Biochemist: The target is a DUF4111 domain-containing protein from Bacillaceae.

Target sequence: MNLIFILVSFGESGTKGICIAGRPIHEVFPVVPRSDYISSIVGDFHDCLENIEEDPIYCTLNMIRVFWYLKEGVISSKQEAGEWGVINLPEEFRVTIKKVNDCYSGKNDDCTFTKEELVIIRDHFSDHVQELLR

Starting minibinder: QTYTLNIEYPKSPKEAEEAGDKVEFLLKLFAKSIKNKPEVKIELDKDGNVSGALIEFKDKEDALRQLELLRQAFQ

The two are predicted to dock like this:
């Protein structure tokens, strides 16, 4: 598990605030989202449903990020979402997710996908994310 | 009156990209709950890689709420 640190400083107009250093603890965010809080990521998710054939790498990873957040409250990077997805999502499209991950990381130069494999992923997320948004 | 969060990402471009993914997701999550849309300025290093972000809020409570969420998301 790789720990990522950020430094955050808080300030008021013209005054330096308290510097808060990042801490190496669990990244899981337990807050259950309210519908008024999630509308922007829902828009991004729907854009990915429409555009997955044109941008399969970004759209697949972003749909996983939205799904994981809605299901478990985890705020993830694209890389973390891909790693989680290849392990935790249905077996029938794990090969496609692994190909997405390899392309995202630069391990694979041939990054073409069939419409069939992308439709399977799109339909899965459309059904399950819609259930989580109620 | 403004309230500013200054975020410094790791120097490694890969780690900075991952941190930026999470910060961007958090900002989108709460975009409609923030009373006044914050001004976001992306900071770049000399090589053009993202090195941080400056987020300006008009409401102190919004800034402190976002700060706590960042703290929890990054530990």

Structural biologist: Every structure and outcome here is a computed prediction, and none is a laboratory measurement.

Biochemist: What does T4N/E15L do to the binder?

Structural biologist: Binder T4 pairs backbones with target G11, and binder E15 grazes target I4. The variant ranks better and becomes the running best. Both contacts persist while the pose shifts, adding a hydrogen bond from binder E18 to target S77 and packing against target V28 and F29. The benefit may be indirect, and neither edit can be credited alone.

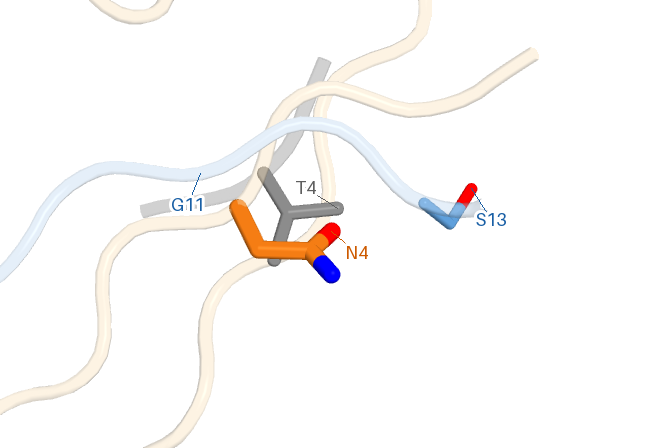
T4N near target G11 and S13, with the old side chain gray, the new one orange and target residues blue. In every panel, a dashed line is a polar contact in that particular model; the description keeps to bonds found in a majority of the models.

Biochemist: And L29Y on top of that?

Structural biologist: Binder L29, in the first helix, rests against target Y37, I38, I41 and Y69. Tyrosine is expected to hurt, so leucine stays. Y29 hydrogen-bonds to target D44, but binder F25 loses touch with target I41. The polar contact probably cannot repay the disturbed hydrophobic packing.

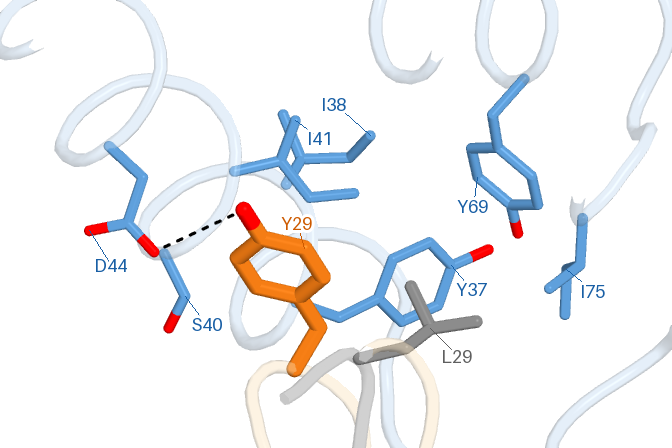
L29Y among target Y37, I38, I41, D44 and Y69.

Biochemist: What about F25L, one helical turn earlier?

Structural biologist: Binder F25 nestles among target I41, R65, V66, Y69 and I75. Leucine ranks far worse than the running best, and the binder cannot be placed reliably. This largely nonpolar pocket seems to need the broad, flat ring.

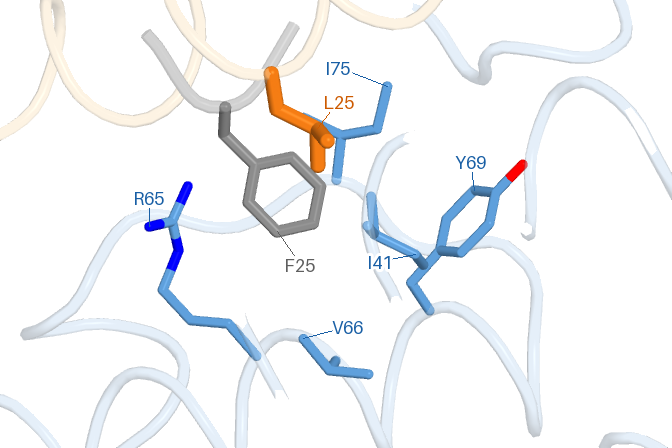
F25L with target I41, R65, V66, Y69 and I75.

Biochemist: How does Y9N/L70V fare?

Structural biologist: Binder Y9, in a loop, touches target I6, and binder L70, in the second helix, touches target V8. The calculation strongly disfavors the pair. The binder docks differently, its N9 finding no lasting partner and its V70 meeting target I18. Smaller side chains may leave the target's hydrophobic strand poorly covered.

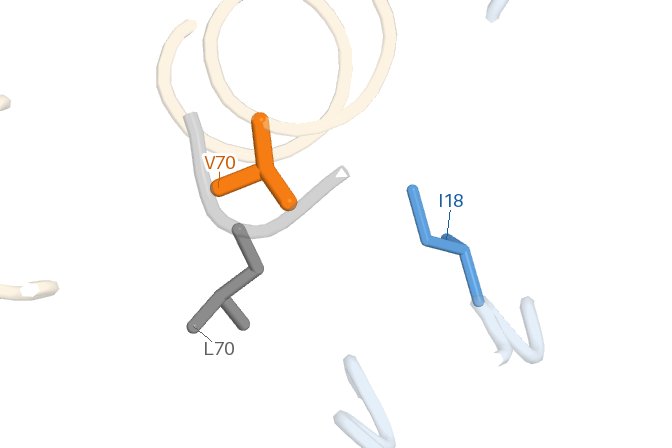
L70V near target I18, with the old binder laid onto the new pose.

Biochemist: What happens with K22Y/F25W?

Structural biologist: Binder K22 lies against target I75 and S76 and forms a salt bridge with E80, while binder F25 fills the pocket. This variant underperforms badly in silico, with no dependable pose. Crowding or the lost charge could be responsible.

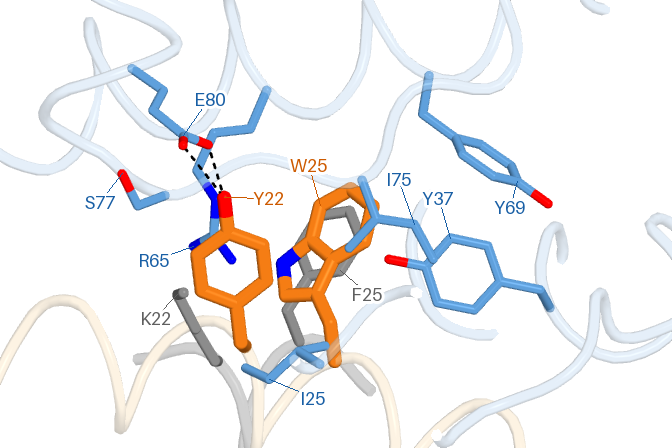
K22Y/F25W with target Y37, R65, Y69, I75 and E80.

Biochemist: And K60Q alone?

Structural biologist: Binder K60, in the second helix, makes a salt bridge with target E12. The variant is expected to be a much weaker binder, and its placement is uncertain. Glutamine is polar but neutral, which suggests that the positive charge matters.

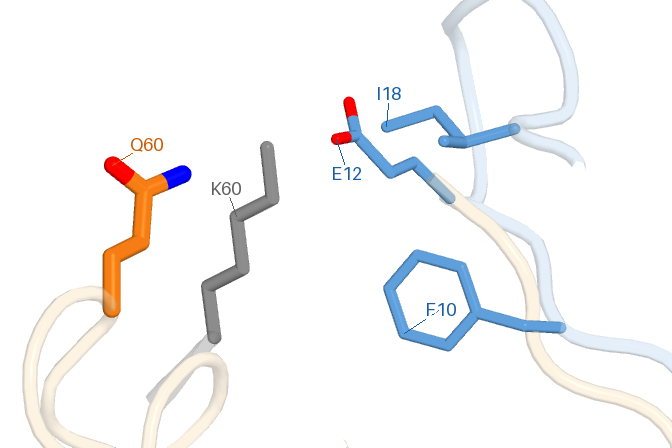
K60Q near target F10, E12 and I18, with the variant laid onto the earlier design's pose.

Biochemist: What does D21E/E68D do?

Structural biologist: Binder D21 engages target R65, S77 and K78, forming a salt bridge with the lysine. Binder E68 meets target G22 and R23. The ranking is essentially unchanged, so neither edit is kept. Binder E21 preserves the aspartate's contacts, while D68 moves to target I25 and F29. Position 21 appears to accept either acid.

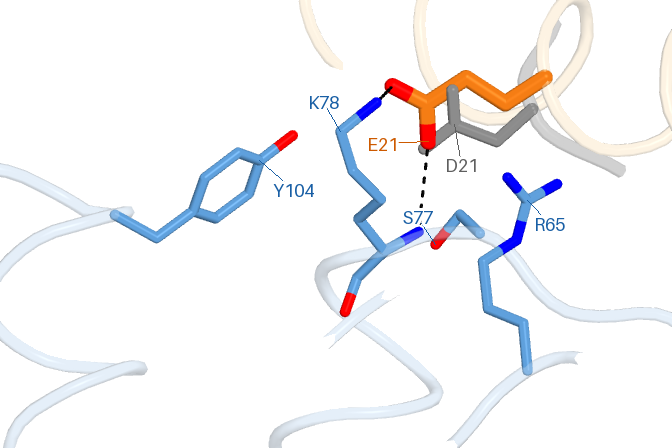
D21E with target R65, S77, K78 and Y104.

Biochemist: How about F25I/R71N?

Structural biologist: Binder F25 occupies the pocket, and binder R71 touches target G22. The pair ranks far worse, and no convincing complex emerges. Branched isoleucine probably substitutes poorly for the ring, though R71N may contribute.

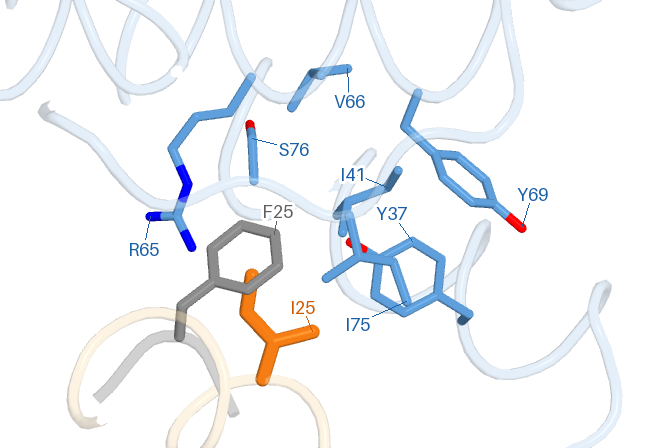
F25I among target I41, R65, V66, Y69 and I75.

Biochemist: What comes of N6D/A73L?

Structural biologist: Binder N6 pairs backbones with target S9, and binder A73 touches target I75. The variant outperforms the running best in silico and replaces it. Both contacts remain, and binder L26 picks up target F29, although some second-helix packing is lost. Leucine may cover target I75 more fully, but its effect is not separated from that of N6D.

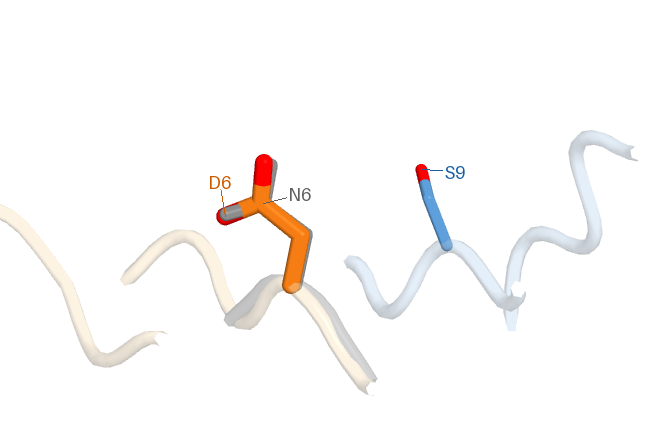
N6D beside target S9.

Biochemist: And L29A/L64N?

Structural biologist: Binder L29 now contacts target Y37, I41, Y69 and I75, and binder L64 leans on target F10. The calculation disfavors this variant. In a shifted pose, binder A29 reaches only target Y37, and binder N64 has no stable partner. Lost hydrophobic contact at either site is the likely cost.

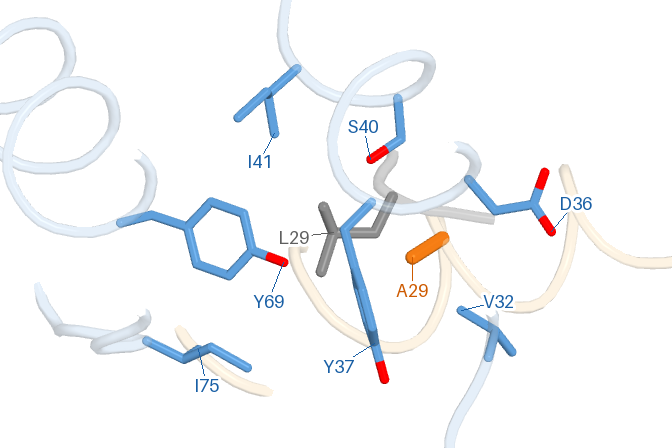
L29A with target Y37, I41, Y69 and I75.

Biochemist: How does F25L behave in the updated running best?

Structural biologist: Binder F25 still sits among target I41, R65, V66, Y69 and I75. The edit is again expected to hurt greatly. Leucine retains only target I75, supporting the idea that it underfills the pocket.

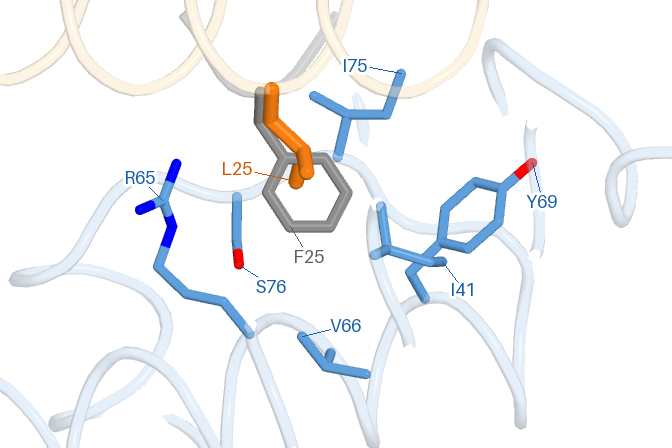
F25L amid target I41, R65, V66, Y69, I75 and S76.

Biochemist: What about Q66F?

Structural biologist: Binder Q66, in the second helix, has no consistent contact with the target. The variant ranks far better and becomes the running best. F66 has none either, but the pose shifts, bringing binder E24, L26 and K28 against target Y37, I75 and S39, respectively, as other contacts drop away. Local contacts don't explain the gain; phenylalanine might alter the binder's own packing.

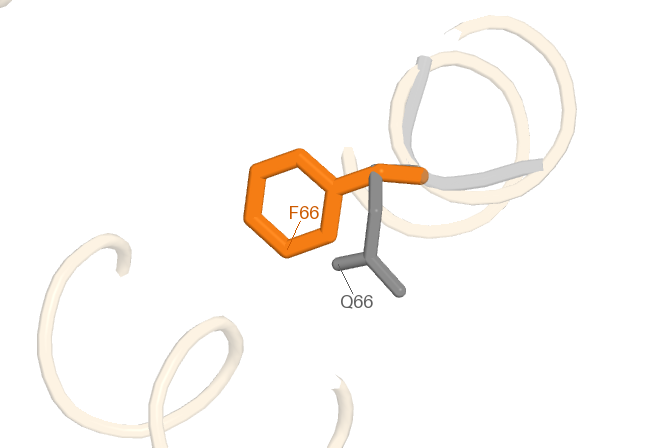
Q66F, with the old binder laid onto the new pose and no target residue close enough to draw.

Biochemist: What follows from F25A/K41R?

Structural biologist: Binder F25 holds the pocket, and binder K41, in the second strand, touches target V31. The calculation strongly disfavors the pair. The pose shifts, alanine only brushes target Y37, R65 and I75, and the new arginine makes no sustained contact. The emptied pocket is the likelier cause, given how F25L behaves alone.

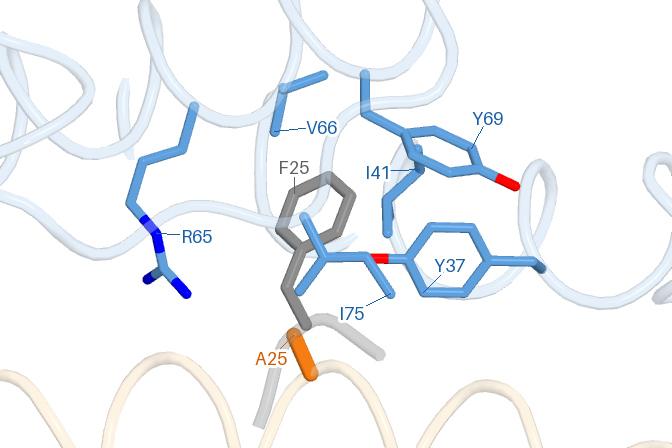
F25A with target Y37, I41, R65, V66, Y69 and I75.

Biochemist: And E17D/E24K, in the first helix?

Structural biologist: Binder E17 forms a salt bridge with target K78 and a hydrogen bond with target Y104. Binder E24 rests on target Y37. The variant is expected to be a far weaker binder and has no trustworthy pose. Aspartate may fall short of its partners, or the charge reversal at 24 may be unwelcome.

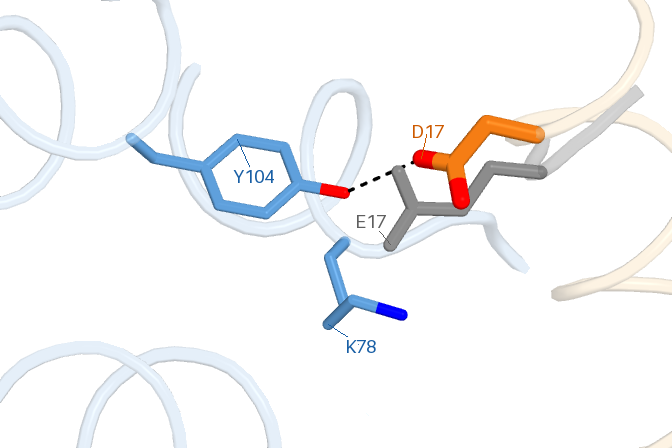
E17D near target K78 and Y104.

Biochemist: How does F25L/L29M do?

Structural biologist: Binder F25 and L29 share target I41, Y69 and I75, with the ring also reaching target R65 and V66. The pair ranks far worse, leaving the docking unresolved. Flexible methionine apparently cannot make up for the missing ring.

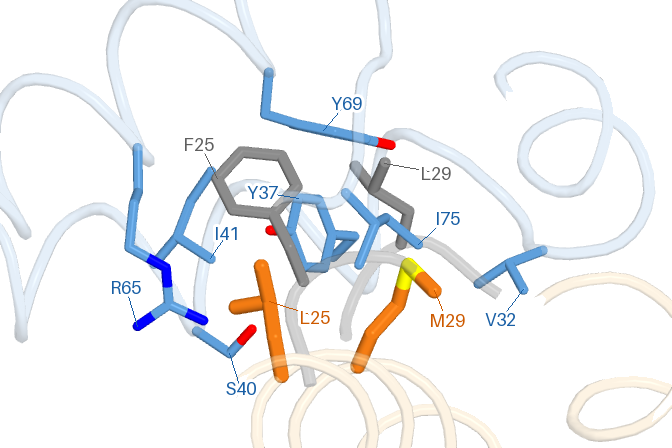
F25L/L29M among target Y37, I41, R65, Y69 and I75.

Biochemist: What about K14R?

Structural biologist: Binder K14, early in the first helix, hydrogen-bonds to target Q79. Arginine ranks about level with the running best and is not carried forward. It packs against and hydrogen-bonds to target Y104 instead, plausibly an even trade.

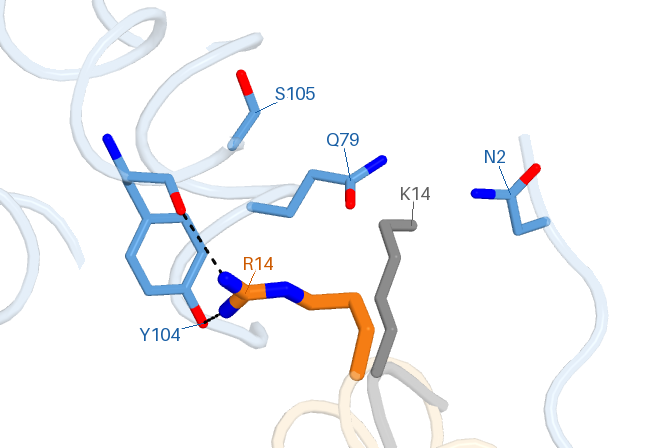
K14R with target N2, Q79, Y104 and S105.

Biochemist: What does E17W/K60F do?

Structural biologist: Binder E17 engages target K78 and Y104, while binder K60 lies on target F10 and pairs with target E12. The variant underperforms severely in silico, with no reliable placement. Aromatic rings cannot replace the salt bridges, a likely explanation that agrees with K60Q.

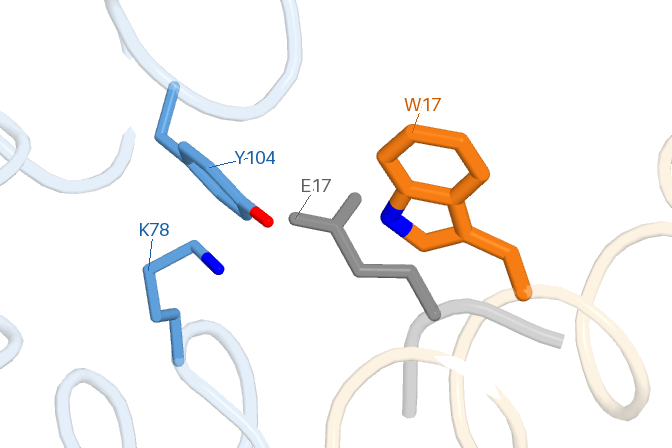
E17W beside target K78 and Y104.

Biochemist: And K28L/L70G?

Structural biologist: Binder K28 stretches along target Y37, I38, S39 and I41 and forms a salt bridge with D44. Binder L70 only skims target I6 and V8. The pair ranks far worse. In a different pose, binder L28 touches target I41 and D44 without the charge pairing, and binder G70 has no steady partner. Either the lost charge or glycine's loosening of the helix could be to blame.

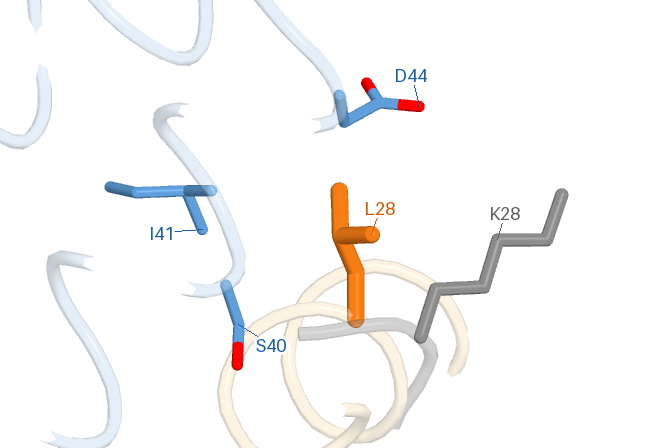
K28L near target S40, I41 and D44, with the old binder laid onto the new pose.

Biochemist: Which design comes out best overall?

Structural biologist: The one carrying T4N/N6D/E15L/Q66F/A73L. It ranks far better than the start, and its interface is predicted with confidence.

Final sequence: QTYNLDIEYPKSPKLAEEAGDKVEFLLKLFAKSIKNKPEVKIELDKDGNVSGALIEFKDKEDALRFLELLRQLFQ

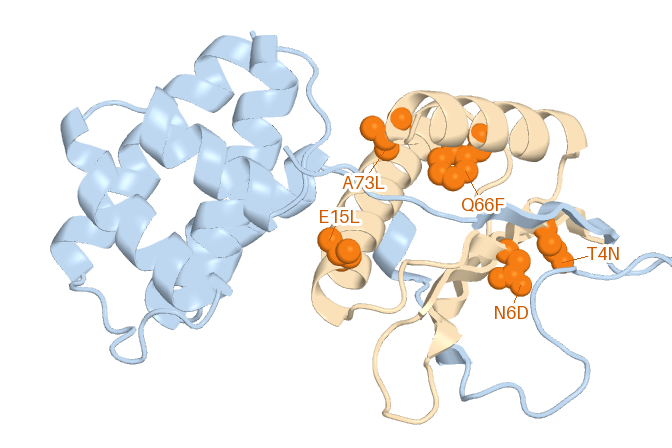
The final complex, with the target pale blue, the binder pale orange and side chains that differ from the start as orange spheres.

Biochemist: So what does this target want from a binder?

Structural biologist: The predictions favor strand pairing combined with an anchored helix. The binder's first strand pairs with target L7 through S13, and its second with target P30, V32 and R34. These are backbone bonds, which may be why binder positions 4 and 6 tolerate edits.

On the binder's first helix, they favor phenylalanine at 25, backed by leucine at 29, against target I41, Y69 and I75. Complementary charges surround this anchor: acids at binder 17 and 21 for target K78, and lysines at binder 22 and 28 for target E80 and D44. On the second helix, they favor lysine at 60 for target E12 and nonpolar side chains facing target V8 and F10. Phenylalanine at binder 66 is expected to help greatly, apparently indirectly.

They argue most directly against leucine at binder 25, tyrosine at 29 and a neutral glutamine at 60. Other replacements at 25, shrinking 29, 64 or 70, and altering 17 or 28 also look unfavorable, though that evidence comes only from paired edits.